# Nanobody design against an endoplasmic reticulum aminopeptidase 1-like protein

The target was an endoplasmic reticulum aminopeptidase 1-like protein from Euteleosteomorpha, possibly a single domain of it.

Target sequence: MKTQDLPDVVVSVSKNPHGYQLAWDFLRANWHTMIKKFDLGSSTISYLVTGVTNQYSTREMLDEVRSFFGSLTEETGSEMRCILQAYETIEDNIRWMDKNLPLLQAWLDKRNRRVSHEDL

Starting nanobody, numbered sequentially along the chain: DVQLVESGGGLVQPGGSLRLSCAASGDTSNILIMGWYRQAPGKQRELVATILDEEFVNYADSVKGRFTISRDNAKNTVYLQMNSLRPEDTAVYYCNAFSKGPNGLVDSYWGQGTLVTVSS

Predicted starting complex, target first:
């Protein structure tokens, strides 16, 4: 695998519903290696951070993301604007889920009652 | 589609070593990340190690320093060298791969599992 393909590989895995915890864990484990290979302020690192985290929608994942990036130093990325934007995006996703998940659940519950009655 | 076949499991005494192998076949040209998971009886499946290439790896904290993941891209085979084995490493070990399909979507594939038992 070519080094230039690495961000696309990790981001592609993160788009699979079964892959985004793996992609996050992989980003964390290899963060310092990656920032040495790519310039810290590069669009490549920004693409990686955004691509891995932008689908997260739970408080637990927000806390993990804040804990990791909040532990970084200035030299290892603590001041990056893409990280602050990632927090805001996840917070927006959480708010969306809080508003819409009960409606989706009610719709699914109603559908399941019809399916059981009709004997699929 | 990608097929994964594990081998190398068995019974070993505490402190011993085993080497697991996982051979990938089928549509292997777009395999992105490979790894090992394990599932002990009555527990959830957990990550053990993942690899993109020799430079980019991730390990569960419980196995760091004892287990080593490696990959032979020419043979589409991933290995897990397990040293200093403990009874708590007893589990079925599963090989996993994420691969990009012809539709551009990333899918996850699993092997059948290989049993590792660490007991005196």

All structures and binding outcomes here are computed predictions, with no affinity measurements behind them.

## Round 1: L32→F

L32→F in the nanobody's CDR1 was predicted to weaken binding relative to the parent, meaning the best design so far. Leucine had rested against target V9, whereas the phenylalanine variant could not be placed on the target with confidence. The rigid ring may have been too bulky for that spot, and L32 stayed.

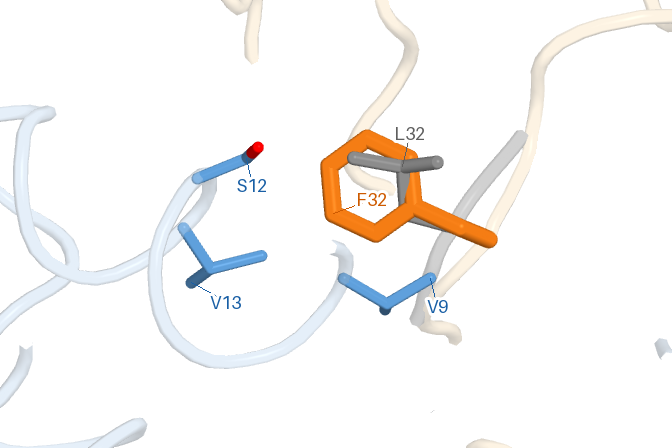
L32→F laid onto the parent's pose near target V9, S12 and V13, with the old side chain gray, the new one orange and target residues blue. These views use one predicted model apiece and draw its polar contacts as dashes; the text goes by what most predictions agree on, which may be fewer bonds.

## Round 2: V106→L

With V106→L in CDR3, predicted affinity was much lower. Valine had packed against target S12 while its backbone hydrogen-bonded to target N16, and the variant yielded no reliable bound model. Leucine can make the same backbone bond, so its greater length or different branching may have displaced the loop. V106 was retained.

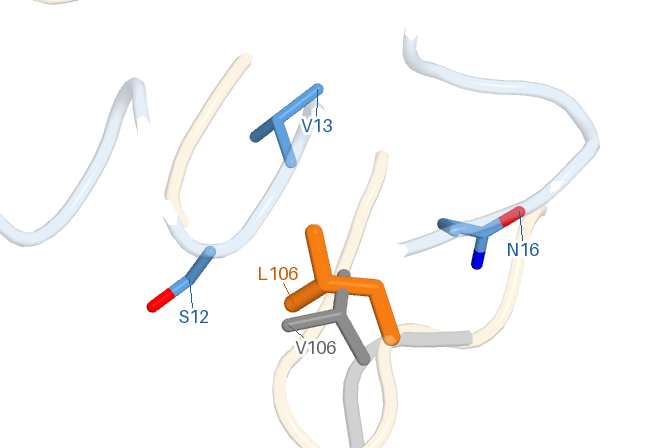
V106→L beside target S12, V13 and N16.

## Round 3: N58→L

N58→L in CDR2 was computed to be favorable. Asparagine had lain against target F26 and A29; leucine kept the F26 contact and traded A29 for D25. A nonpolar side chain probably suited the aromatic ring better than an amide, which gives up hydrogen bonds to water when buried. This variant became the parent.

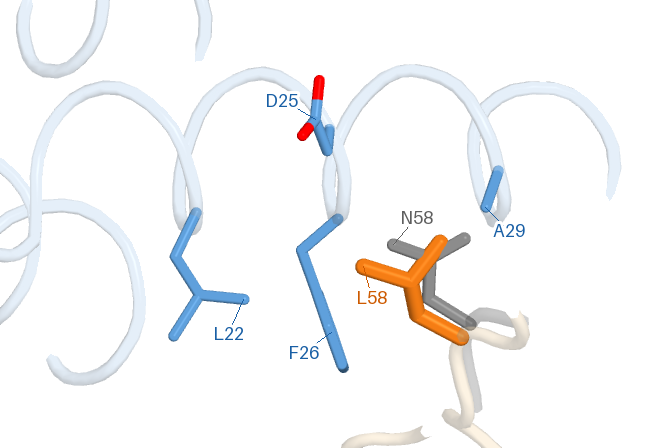
N58→L with target L22, D25, F26 and A29.

## Round 4: L58→R

Predicted binding was sharply reduced by L58→R. The CDR2 leucine had covered target D25 and F26, and with arginine the complex became too uncertain to describe. A salt bridge to D25 might have seemed possible, but the three residues tried here suggested that a compact, nonpolar partner for F26 mattered more. L58 remained.

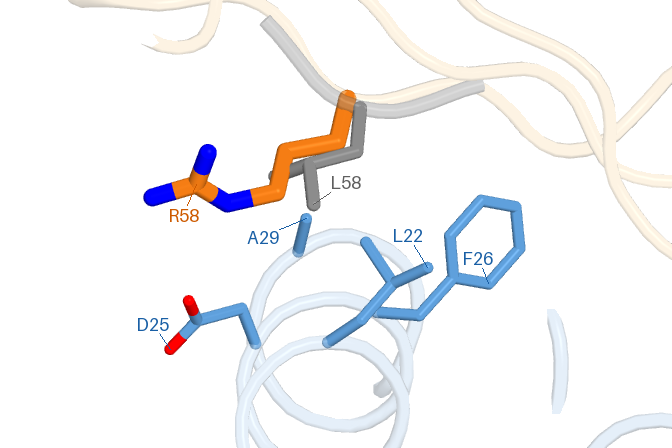
L58→R near target L22, D25, F26 and A29.

## Round 5: F98→N

F98→N in CDR3 was predicted to weaken binding greatly. The phenylalanine ring had spanned target V13, N16, H18, G19 and L22, where a loop meets the neighboring helices. Asparagine only grazed L22, apparently too small and polar to cover this patch, so F98 was kept.

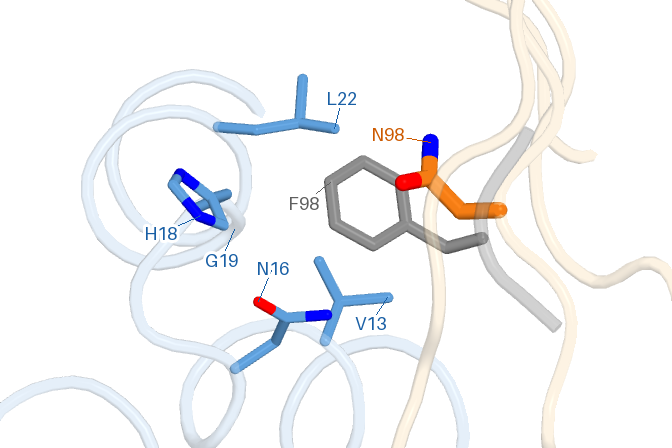
F98→N among target V13, N16, H18, G19 and L22.

## Round 6: F98→I

Predicted affinity was lower with F98→I, and the parent stood. Like asparagine, isoleucine reduced the ring's broad footprint to a faint touch on target L22. Binder T50 also lost its packing against L22, and binder V106 against target S12. Isoleucine's nonpolar character may have made the penalty smaller than asparagine's, but the site seemed to need a ring's reach and flat shape too.

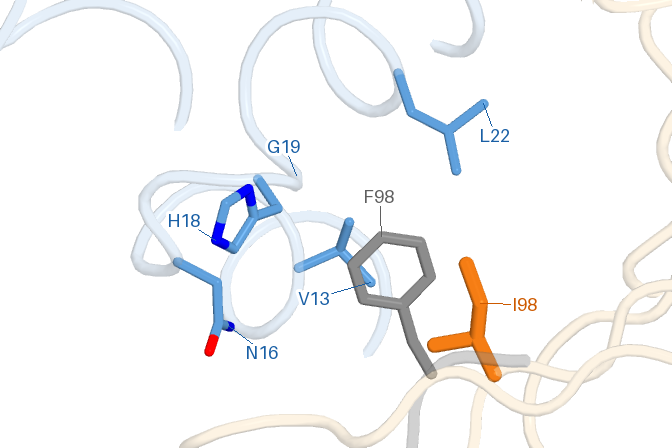
F98→I alongside target V13, N16, H18, G19 and L22.

## Round 7: S108→D

S108→D in CDR3 was predicted to strengthen binding. Serine had only brushed target N16, while aspartate hydrogen-bonded to both N16 and H18 and packed against the histidine. Elsewhere, binder T50 gained contact with target F26. The longer carboxylate side chain, a good hydrogen-bond acceptor, probably reached donors in this loop that serine could not. D108 joined L58 in the parent.

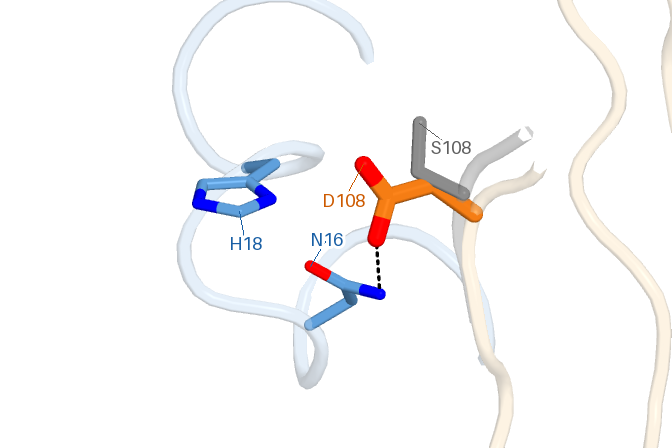
S108→D next to target N16 and H18.

## Round 8: L52→R

L52→R in CDR2 was computed to be highly unfavorable. Leucine had nestled among target M1, L6, V9 and F26, and no dependable binding pose emerged with arginine. Burying a charge among these nonpolar side chains was the likely cost. The change was dropped.

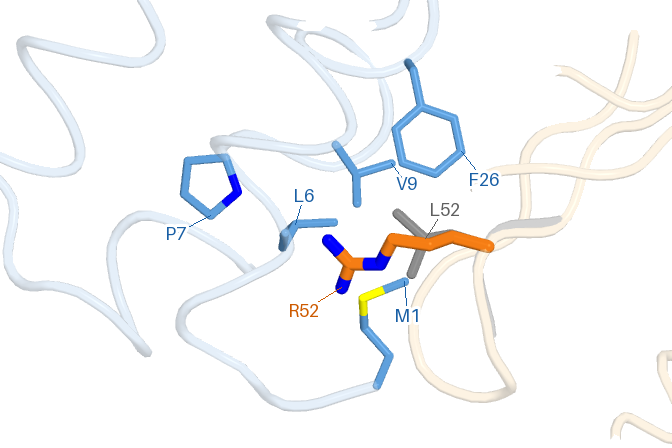
L52→R laid onto the parent's pose near target M1, L6, P7, V9 and F26.

## Round 9: L52→Y

Predicted binding was stronger with L52→Y. Tyrosine preserved leucine's contacts with target L6 and V9 and gave up M1 and F26. It also packed against target K2 and hydrogen-bonded to its backbone, while binder F56 gained contact with target T3. The site evidently had room for a large residue, and tyrosine plausibly succeeded by offering an uncharged ring with a polar tip. Y52 was carried forward with L58 and D108.

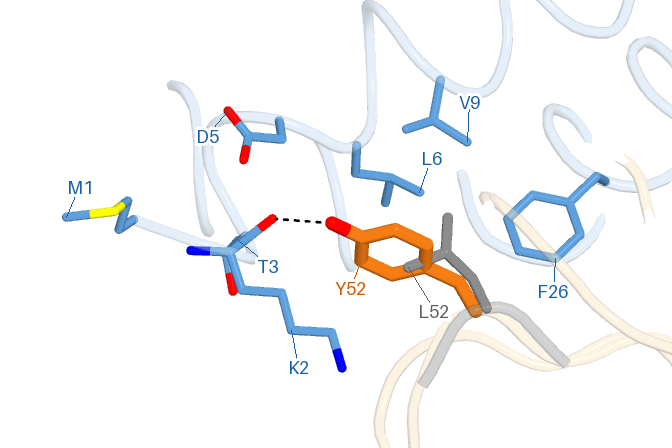
L52→Y with target M1, K2, T3, D5, L6, V9 and F26.

## Round 10: F98→W

F98→W left predicted binding essentially unchanged. Tryptophan covered the same target residues as phenylalanine: V13, N16, H18, G19 and L22. Binder D107 gained a hydrogen bond to N16 as D108 lost its own, and binder I33 lost contact with V13. Together with the asparagine and isoleucine results, this suggested that an aromatic ring was what counted, with no net benefit from a larger one. The parent kept F98.

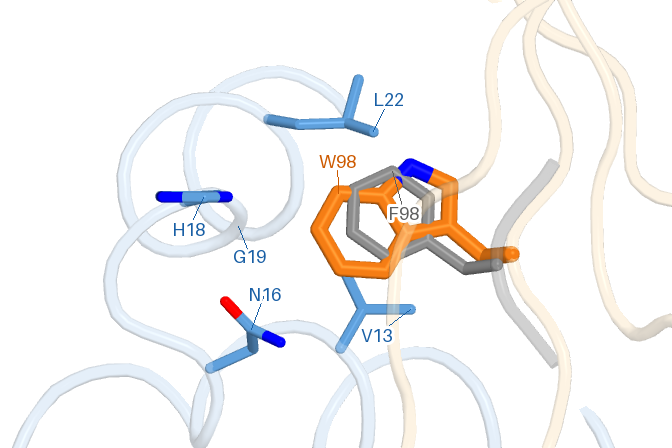
F98→W against target V13, N16, H18, G19 and L22.

## Round 11: D53→S

Predicted affinity was about the same after D53→S in CDR2. Aspartate had made no consistent contact with the target, and serine merely skimmed target M1. The position seemed too peripheral for its charge to matter much, and D53 stayed.

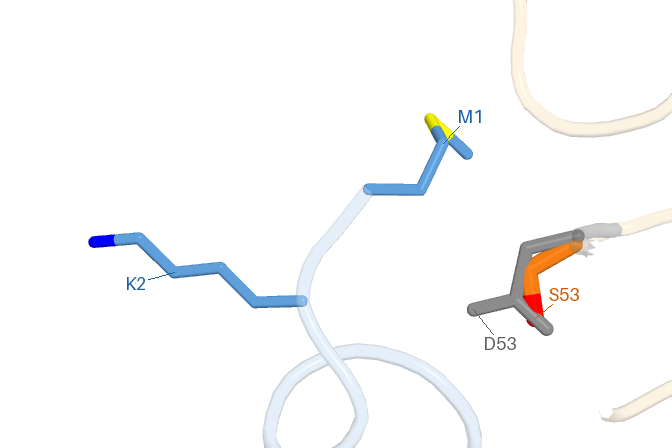
D53→S near target M1 and K2.

## Round 12: S99→T

S99→T in CDR3 was computed to be roughly neutral and was not adopted. Neither side chain engaged the target consistently. Binder K100 gained a hydrogen bond to target S12, and binder V106 gained packing against target N16, but these added contacts did not translate into a predicted advantage.

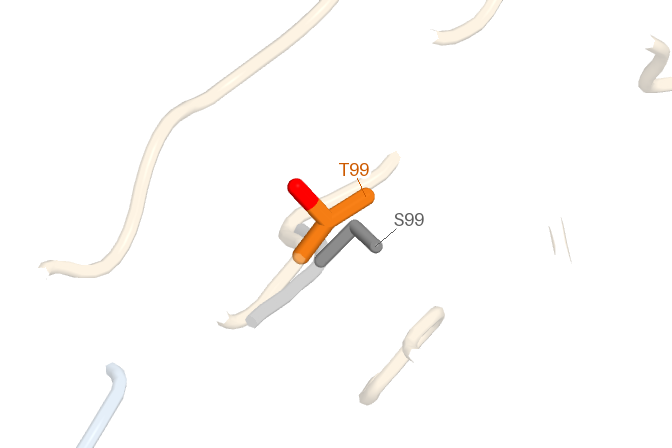
S99→T, with no target residue close enough to be drawn.

## Round 13: V57→I

V57→I in CDR2 made no appreciable difference to predicted binding. Both residues hydrogen-bonded to target N30 through their backbone, an interaction that the extra carbon would not be expected to alter. V57 remained.

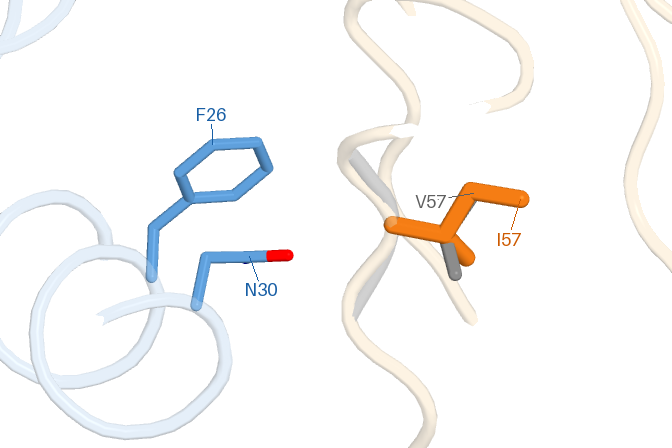
V57→I beside target F26 and N30.

## Round 14: E55→D

With E55→D in CDR2, predicted binding held about level. Glutamate had formed a salt bridge with target K37, while the shorter aspartate made only glancing contact with target N30, T33 and K37. The bridge may have contributed little, as is common for ion pairs exposed to water, or the retained charge may have sufficed. E55 was kept.

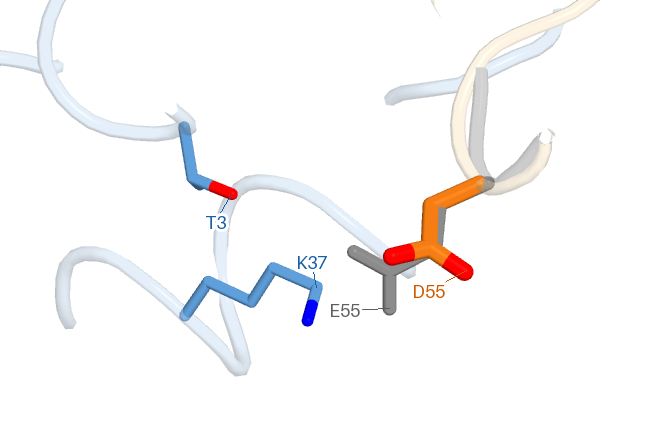
E55→D near target T3 and K37.

## Round 15: D107→N

D107→N in CDR3 was predicted neither to strengthen nor to weaken binding noticeably. Aspartate and asparagine each sat at the edge of contact with target N16, so the charge appeared dispensable. The parent retained D107.

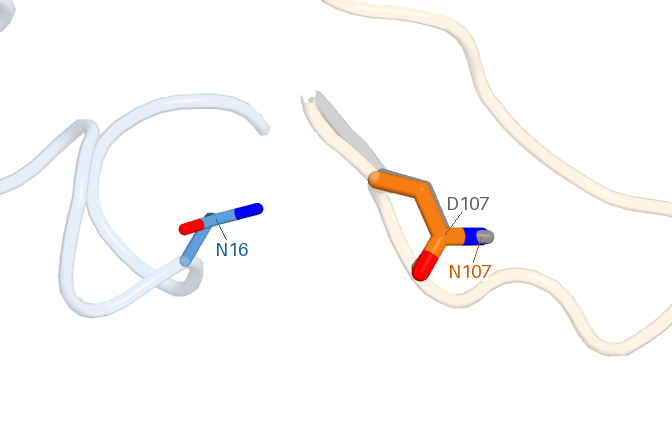
D107→N next to target N16.

## Round 16: V57→L

Predicted affinity barely moved with V57→L, and valine stayed. As with isoleucine, the backbone hydrogen bond to target N30 persisted, suggesting that this CDR2 position contributed mainly through its main chain.

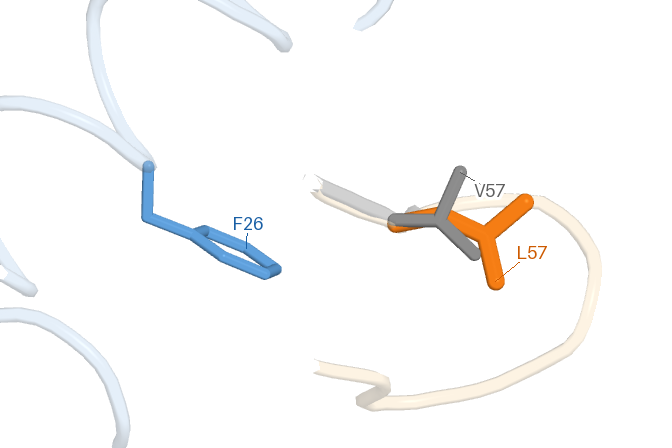
V57→L beside target F26.

## The resulting design: L52→Y + N58→L + S108→D

The best design overall came from round 9 and carried L52→Y + N58→L + S108→D. Its predicted binding was much stronger than that of the starting nanobody, and its interface was modelled with confidence.

Final sequence: DVQLVESGGGLVQPGGSLRLSCAASGDTSNILIMGWYRQAPGKQRELVATIYDEEFVLYADSVKGRFTISRDNAKNTVYLQMNSLRPEDTAVYYCNAFSKGPNGLVDDYWGQGTLVTVSS

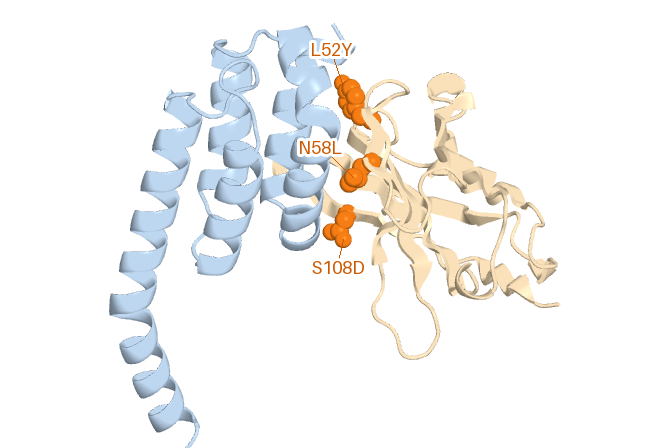
The whole final complex, with the target pale blue, the nanobody pale orange and side chains that differ from the start as orange spheres.

## What the target wants from a binder

The predictions favored broad, uncharged coverage of the target's helical face around L6, V9, V13, L22 and F26. At binder position 52, tyrosine did best, combining nonpolar packing with a hydrogen bond to the target's K2 backbone. Position 58 favored leucine against target F26, and position 98 needed an aromatic ring, either phenylalanine or tryptophan. Binder F56 also made extensive contacts, supported by I33, L47 and T50, although none of these was varied.

Polar recognition was favored at the target's N16 and H18, where aspartate at binder position 108 complemented the backbone hydrogen bond from V106. Binder K100 paired with target D8 in the final model, but its contribution was untested. Positions 53, 55, 57, 99 and 107 tolerated the modest changes tried, without predicted gain.

The predictions argued against arginine at binder positions 52 and 58, smaller nonaromatic residues at 98, and the bulkier replacements tried for L32 and V106.